Engineer: The target is a flavodoxin domain-containing protein: MRRIVYAGSTFYTGDTLAETLLEYARALARHGIADTVFVPGRTTQGDYDRVELLLGPASQIVSEPVELMGAELEDADLVAHLQELTEQLAPRKPQTESAEEADETDARDYDERL

The starting minibinder is: SVIVLGSPEQQLRGGRKMLRVMSDRAERYFDPEDLREFRRAVDEFEDAYDRLGPDDIEEFQRLFQRLQRLFVRYFRRH

Co-folded model of the target and the binder:
């Protein structure tokens, strides 16, 4: 599970969802476009809800690992959908090789600092 | 860890698209009073935004984050 802080709000979602969300958000920012995404999350009170995020350039997201009671939040359909959208923004297919698979392409596309 | 999406140029250039999406959502979902207050905040941001460049990225980020916090606060009411 990961704690997400977005626009002053805190919620918790699964590891795969959080990672997939960030990859999509980076692709959106690289292309200068915005999108809204509903992410299944747990509030600080433990309630399940869908959290709407506006992703794109200038979005500020904190993601940090946490140990949470209960089952990890998973949504394979949403993961697949976000991965498809990410691929549509990045026409080259993902590398499936070693840890260096995306170093040349993805690092240059996300200019955080090299 | 905090991730700020995009280079300074991408953030400044993309900020208008982010504002348009927030405004479209506000028009769709906010009641008239909240919409009016949100639009005032957008106008104030846009006035400052026109004067910001890559050297002012920290100020842009602070102003934009304030606007996003306001948007999320009102959105959660609806």
């Amino acid at each position: 599970m990961r704690r997400i802080v977005y626009a002053g709000s805190t919620f918790y979602t699964g590891d795969t969802l959080a990672e997939t969300l960030l990859e999509y958000a980076r692709a959106l920012a690289r292309h200068g476009i915005a999108d809204t995404v509903f992410v299944p999350g747990r509030t600080t009170q433990g309630d399940y809800d869908r959290v709407e995020l506006l992703l794109g350039p200038a979005s500020q997201i904190v993601s940090e690992p946490v140990e949470l009671m209960g089952a990890e939040l998973e949504d394979a359909d949403l993961v697949a959908h976000l991965q498809e959208l990410t691929e549509q923004l990045a026409p080259r297919k993902p590398q499936t090789e070693s840890a260096e698979e995306a170093d040349e392409t993805d690092a240059r596309d996300y200019d955080e600092r090299l | 860890s905090v991730i700020v999406l995009g280079s300074p140029e991408q953030q400044l250039r993309g900020g208008r698209k982010m504002l348009r999406v927030m405004s479209d959502r506000a028009e769709r979902y906010f009641d008239p009073e909240d919409l009016r207050e949100f639009r005032r905040a957008v106008d104030e941001f846009e006035d400052a935004y026109d004067r910001l460049g890559p050297d002012d990225i920290e100020e842009f980020q602070r102003l934009f984050q304030r606007l996003q916090r306001l948007f999320v606060r009102y959105f959660r009411r609806h």

Analyst: All structures and binding effects here are model predictions, and experiments might show something different.

Engineer: What does p.Met18Glu do in the binder's first helix?

Analyst: Met18 has no assignable contacts, since the starting design lacks a reliable pose. Computed binding goes up sharply, making this variant the parent. Glu18 lies against target Ala34, Gly56, Pro57 and Ala58, hydrogen-bonding to Ser59 and the backbone of Ala58 and Ser59. Its carboxylate probably anchors this loop as methionine cannot.

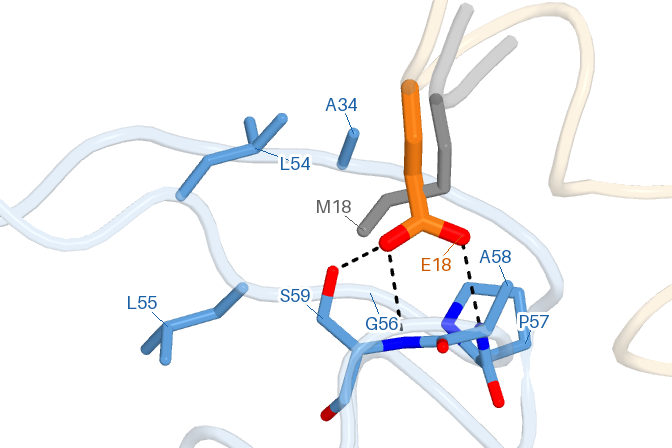
The p.Met18Glu site, old side chain gray and new orange, with target residues including Gly56 to Ser59 in blue. In every panel, a dashed line is a polar contact in that particular model; the text counts only contacts that most of the models share.

Engineer: What about p.Ile3Val/p.Ser7Pro?

Analyst: Ile3, on the binder's strand, rests against target Gln60 and Val62; loop residue Ser7 has no lasting contact. Computed binding goes down. Val3 keeps both partners, but binder Arg76 loses its salt bridge to target Asp49. Neither mutation can be singled out.

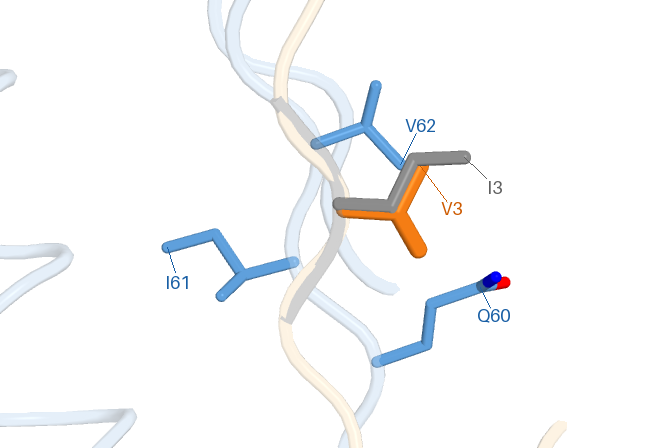
The p.Ile3Val site with target Gln60 and Val62.

Engineer: And p.Gln68Val, in the third helix?

Analyst: Gln68 touches target Ala7 and hydrogen-bonds to Ser59. With valine, computed binding goes down. It only grazes target Tyr6 and Ala7, apparently lacking the reach and polar tip to engage Ser59.

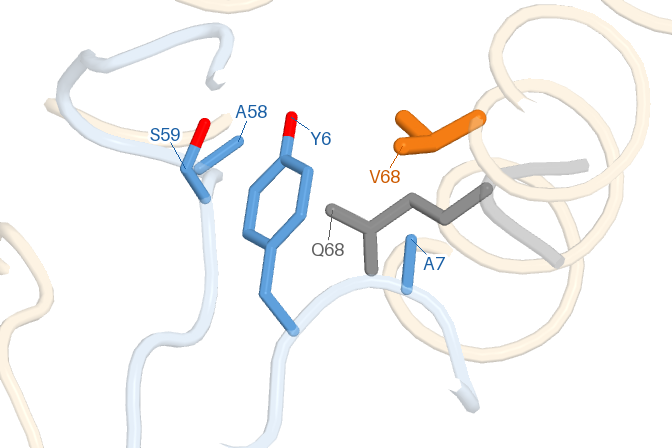
The p.Gln68Val site with target Tyr6, Ala7 and Ser59.

Engineer: How does p.Leu5Phe/p.Met22Tyr/p.Phe75Tyr fare?

Analyst: Leu5 contacts target Ala58 and Gln60, Met22 meets target Leu54, and Phe75 meets target Glu52. Computed binding goes down steeply, leaving no dependable pose. All three side chains grow, so crowding is plausible, though its source is unresolved.

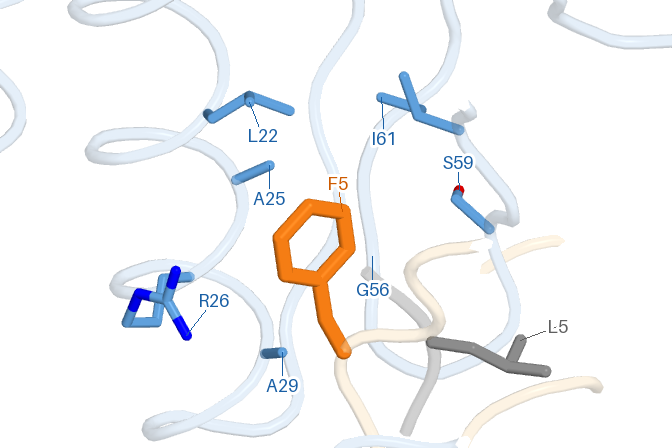
The p.Leu5Phe site with target Leu22, Ala25, Ser59 and Ile61.

Engineer: What happens with p.Gln10Glu/p.Glu18Met?

Analyst: Gln10, in the first helix, brushes target Ala29, Arg30 and Pro57, while Glu18 holds the Ser59 loop. Computed binding goes down a long way, and the pose becomes uncertain. Removing Glu18's hydrogen bonds is the likely cause, given the first variant.

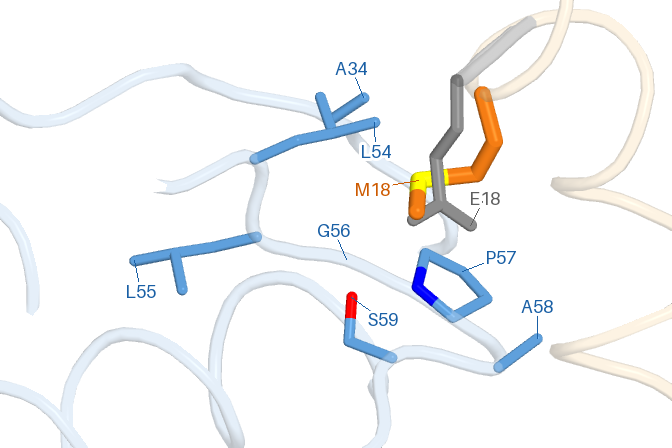
The p.Glu18Met site with target Gly56 to Ser59.

Engineer: And p.Val2Glu/p.Asp31Pro?

Analyst: Val2 sits against target Leu22 and pairs backbones with Ser63; loop residue Asp31 has no regular partner. Computed binding goes up, giving a new parent. Glu2 keeps the pairing and forms a salt bridge with target Arg26. That may help, but so might Pro31, by stiffening its loop away from the target.

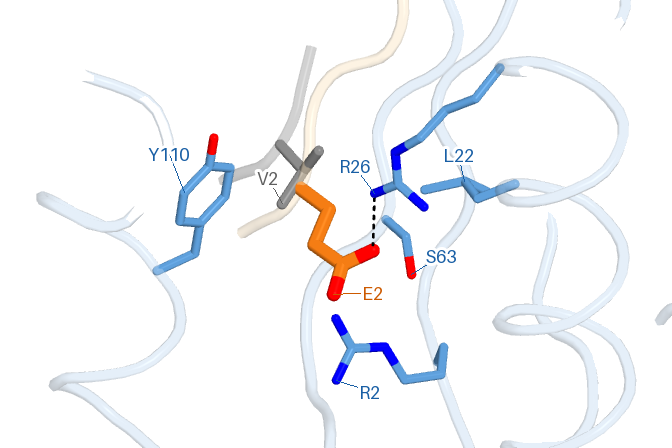
The p.Val2Glu site with target Leu22, Arg26 and Ser63.

Engineer: What comes of p.Gln10His/p.Gln68Trp?

Analyst: Gln10 skims target Ala29, Arg30 and Pro57, and Gln68 hydrogen-bonds to target Ser59. Computed binding goes down heavily, with no trustworthy pose. Tryptophan may be too bulky beside Ser59, although histidine could contribute.

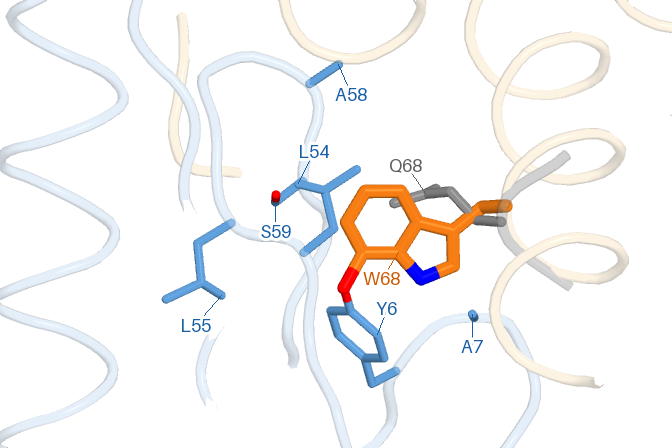
The p.Gln68Trp site with target Tyr6, Ala7 and Ser59.

Engineer: How about p.Ile3Gln/p.Gln10Phe/p.Phe64Ile?

Analyst: Ile3 contacts target Gln60 and Val62, Gln10 lies lightly by target Arg30, and Phe64, in the third helix, covers target Ala58. Computed binding goes down drastically, and placement is unreliable. Altering two hydrophobic contacts could explain it, but the three effects are inseparable.

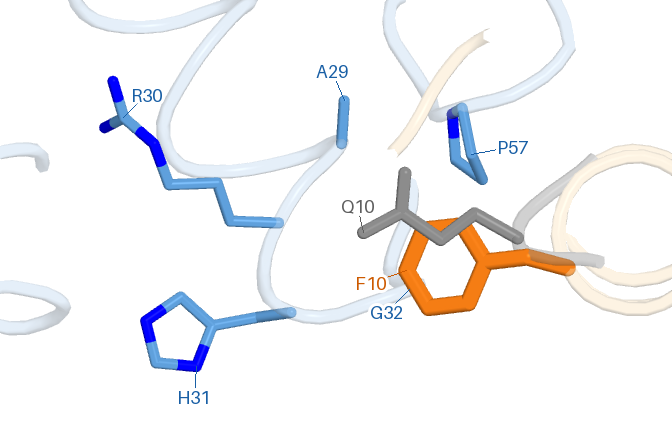
The p.Gln10Phe variant laid onto the parent's pose, with target Ala29, Arg30 and Pro57.

Engineer: What does p.Lys17Glu/p.Phe30Leu/p.Asp47Ala do?

Analyst: Lys17, in the first helix, grazes target Gly32, Ile33 and Ala34; the other two have no persistent target contact. Computed binding goes up, and all three carry forward. Glu17 touches just as lightly, while binder Val21 gains target Ala34 and Glu18 loses Pro57. These small shifts don't explain the gain.

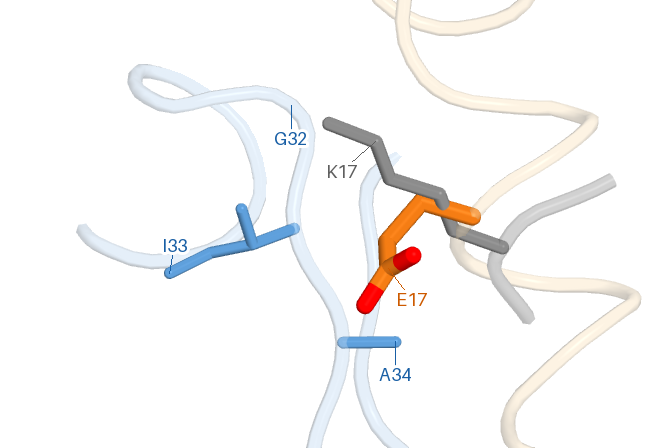
The p.Lys17Glu site with target Gly32, Ile33 and Ala34.

Engineer: And p.Ile3Val/p.Ser7Pro on this parent?

Analyst: Ile3 still meets target Gln60 and Val62, and Ser7 has no firm partner. Again computed binding goes down. Val3 retains its contacts, while others shuffle, with binder Val21 leaving target Ala34. Proline might distort the loop following the strand.

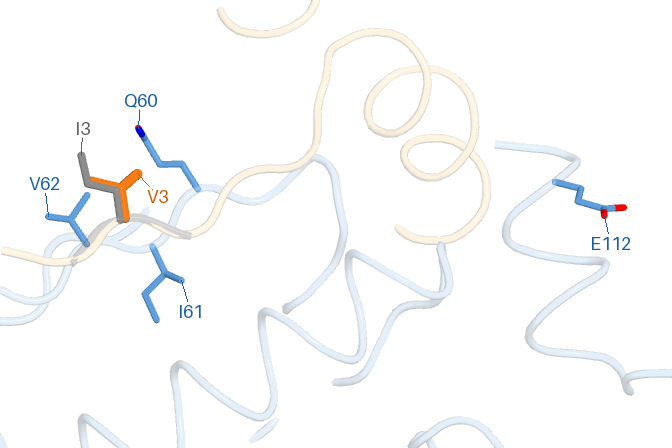
The p.Ile3Val site with target Gln60, Ile61 and Val62.

Engineer: What about p.Glu2Val/p.Glu18Met?

Analyst: In this parent, Glu2 pairs backbones with target Ser63 without the Arg26 bridge, and Glu18 hydrogen-bonds to target Ala58 and Ser59. Computed binding goes down, though a pose survives. Val2 keeps the pairing and touches target Leu22. Met18 fits against the loop without hydrogen bonds, suggesting that shape alone is a poorer substitute.

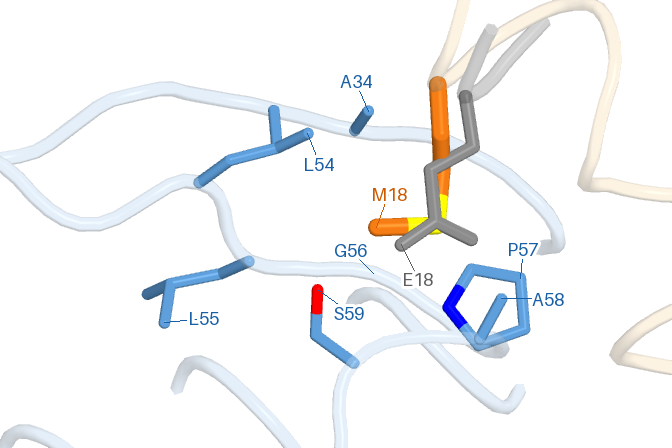
The p.Glu18Met site with target Leu54, Ala58 and Ser59.

Engineer: How does p.Ser7Pro/p.Ser23Leu/p.Gln68Ala turn out?

Analyst: Neither serine holds the target, whereas Gln68 engages target Ala7 and Ser59. Computed binding goes down markedly. Ala68 scarcely reaches Ala7 and cannot bond to Ser59, and binder Gln61 loses its hydrogen bond to target Ala58. A weaker grip on that loop probably contributes.

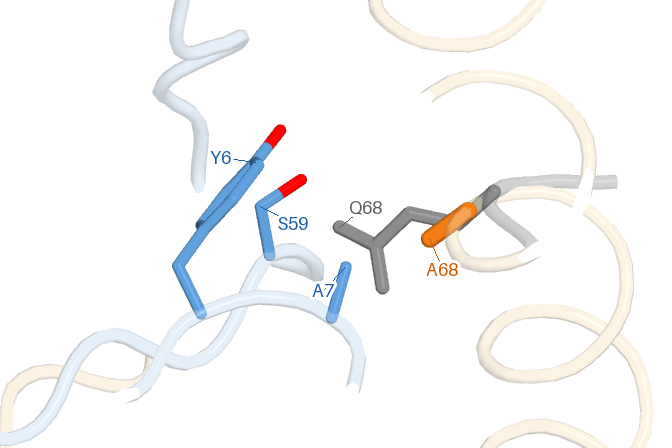
The p.Gln68Ala site with target Tyr6, Ala7 and Ser59.

Engineer: And p.Ser1Ala/p.Arg13Lys?

Analyst: Terminal Ser1 brushes target Ser63, Glu64 and Pro65; Arg13, in the first helix, makes no steady contact. Computed binding goes down. Both replacements behave like the originals at the interface, so the reason is unclear.

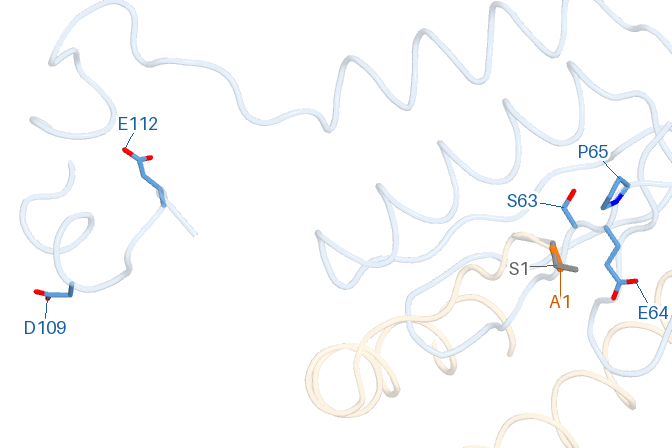
The p.Ser1Ala site with target Ser63, Glu64 and Pro65.

Engineer: What follows from p.Ile3Val/p.Ser7Pro/p.Arg73Glu?

Analyst: Of these, only Ile3 consistently touches the target, at Gln60 and Val62. Here computed binding goes down. Val3 preserves those contacts, but binder Glu18 loses target Leu54 and Val21 loses Ala34, perhaps reflecting a shift of the first helix.

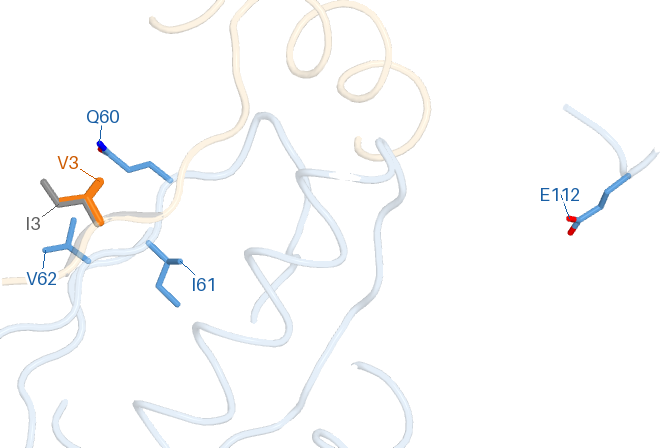
The p.Ile3Val site beside target Gln60 and Val62.

Engineer: And p.Ile3Val/p.Gln10Glu?

Analyst: Ile3 lies on target Gln60 and Val62, with Gln10 just reaching target Ala29, Arg30 and Pro57. Computed binding goes up, so this becomes the parent. Contacts are unchanged, although Glu10 might benefit from Arg30's positive charge. Valine suits a strand and seems acceptable here, which casts suspicion on Pro7 in the earlier combinations.

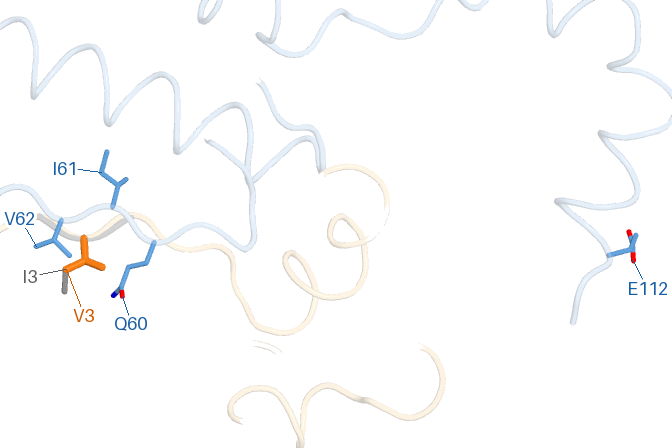
The p.Ile3Val site with target Gln60 to Val62.

Engineer: What does p.Leu35Ala do in the second helix?

Analyst: Leu35 has no stable target contact. Computed binding goes down sharply, and no convincing pose remains. Leucine may support the binder's own core, where alanine would leave a cavity.

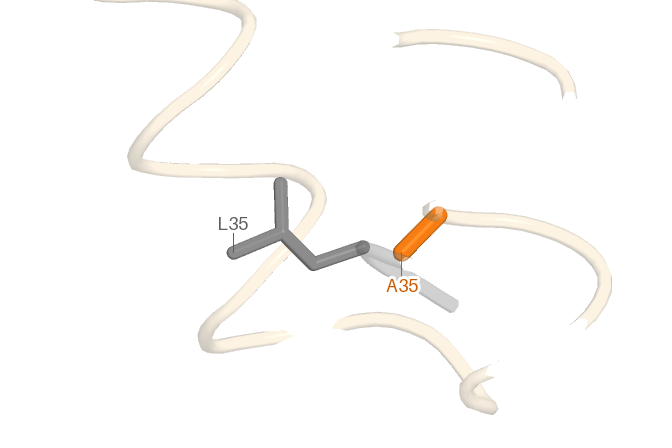
The p.Leu35Ala site, with no target residue close enough to draw.

Engineer: And p.Phe45Thr, in the same helix?

Analyst: Phe45 also sits away from the interface. With threonine, computed binding goes down. Binder Gln61 loses its bond to target Ala58, while Arg76 gains target Val51. Removing the aromatic ring may loosen the packing between helices.

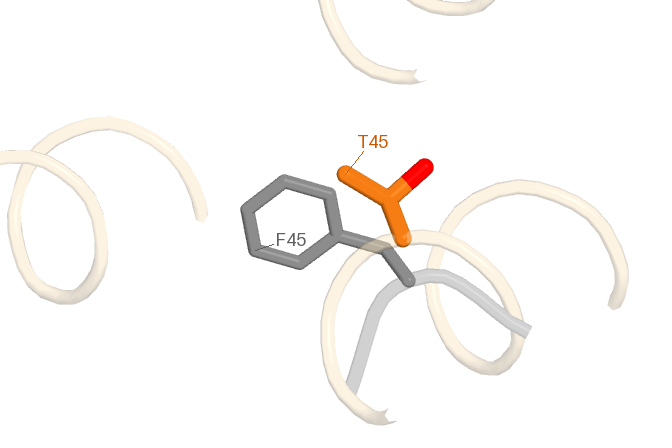
The p.Phe45Thr site, with no target residue nearby.

Engineer: How does p.Ser7Pro/p.Tyr49Ile do?

Analyst: Neither Ser7 nor second-helix Tyr49 keeps a target contact. Computed binding goes down. Their replacements make none either. Binder Glu2 regains the target Arg26 bridge, but Glu18 loses Leu54 and Gln68 loses Ala7, hinting at an indirect effect through the fold.

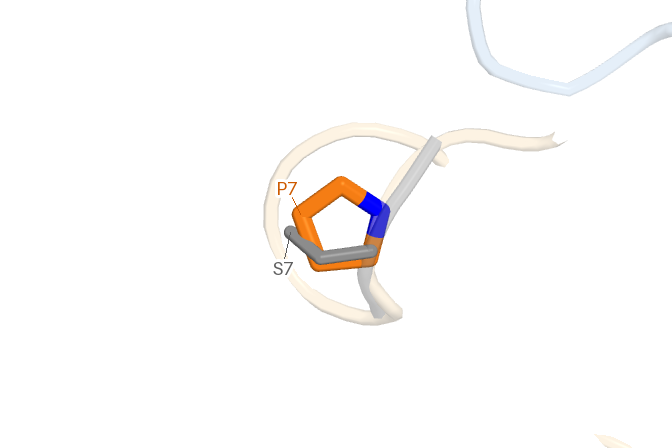
The p.Ser7Pro site, with no target residue within drawing range.

Engineer: Which design is best overall?

Analyst: The one carrying p.Val2Glu/p.Ile3Val/p.Gln10Glu/p.Lys17Glu/p.Met18Glu/p.Phe30Leu/p.Asp31Pro/p.Asp47Ala. Its computed binding is far above the start's, with a confidently modelled interface: SEVVLGSPEEQLRGGREELRVMSDRAERYLPPEDLREFRRAVDEFEAAYDRLGPDDIEEFQRLFQRLQRLFVRYFRRH

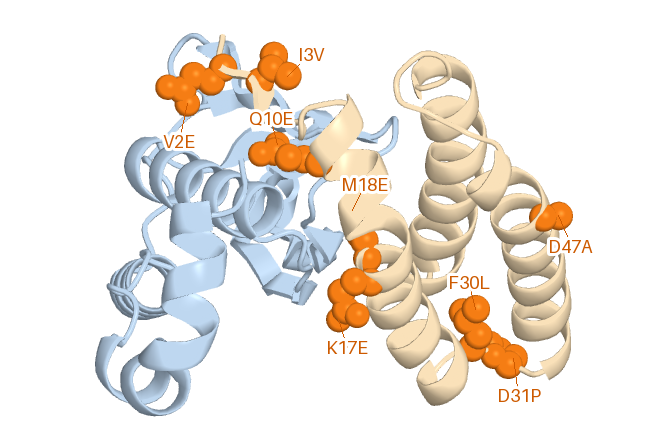
The final complex, target pale blue and binder pale orange, with side chains that differ from the start as orange spheres.

Engineer: What does this target want from a binder?

Analyst: The predictions favor polar side chains around the target's Gly56 to Ser59 loop. Binder Glu18 is the clearest case, joined by Gln68 bonding to Ser59 and Gln61 to Ala58's backbone. Hydrophobic residues surround them: binder Leu5, Phe60 and Phe64 on target Ala58, Met22 and Phe71 on target Leu54, and Val21 on target Ala34.

They also favor a short strand, with binder Glu2 and Val4 pairing backbones with target Ser63 and Ile61, and branched, nonpolar Val3 against target Val62. Binder Arg25 and Arg76 add salt bridges to target Glu52 and Asp49. Glutamates at binder positions 2, 10 and 17 accompany gains, though none is tested alone.

The predictions disfavor methionine at binder position 18, replacing Gln68 with small or bulky nonpolar residues, and shrinking Leu35 or Phe45. Proline at 7 and rings at 10 appear only in losing combinations, so they warrant caution.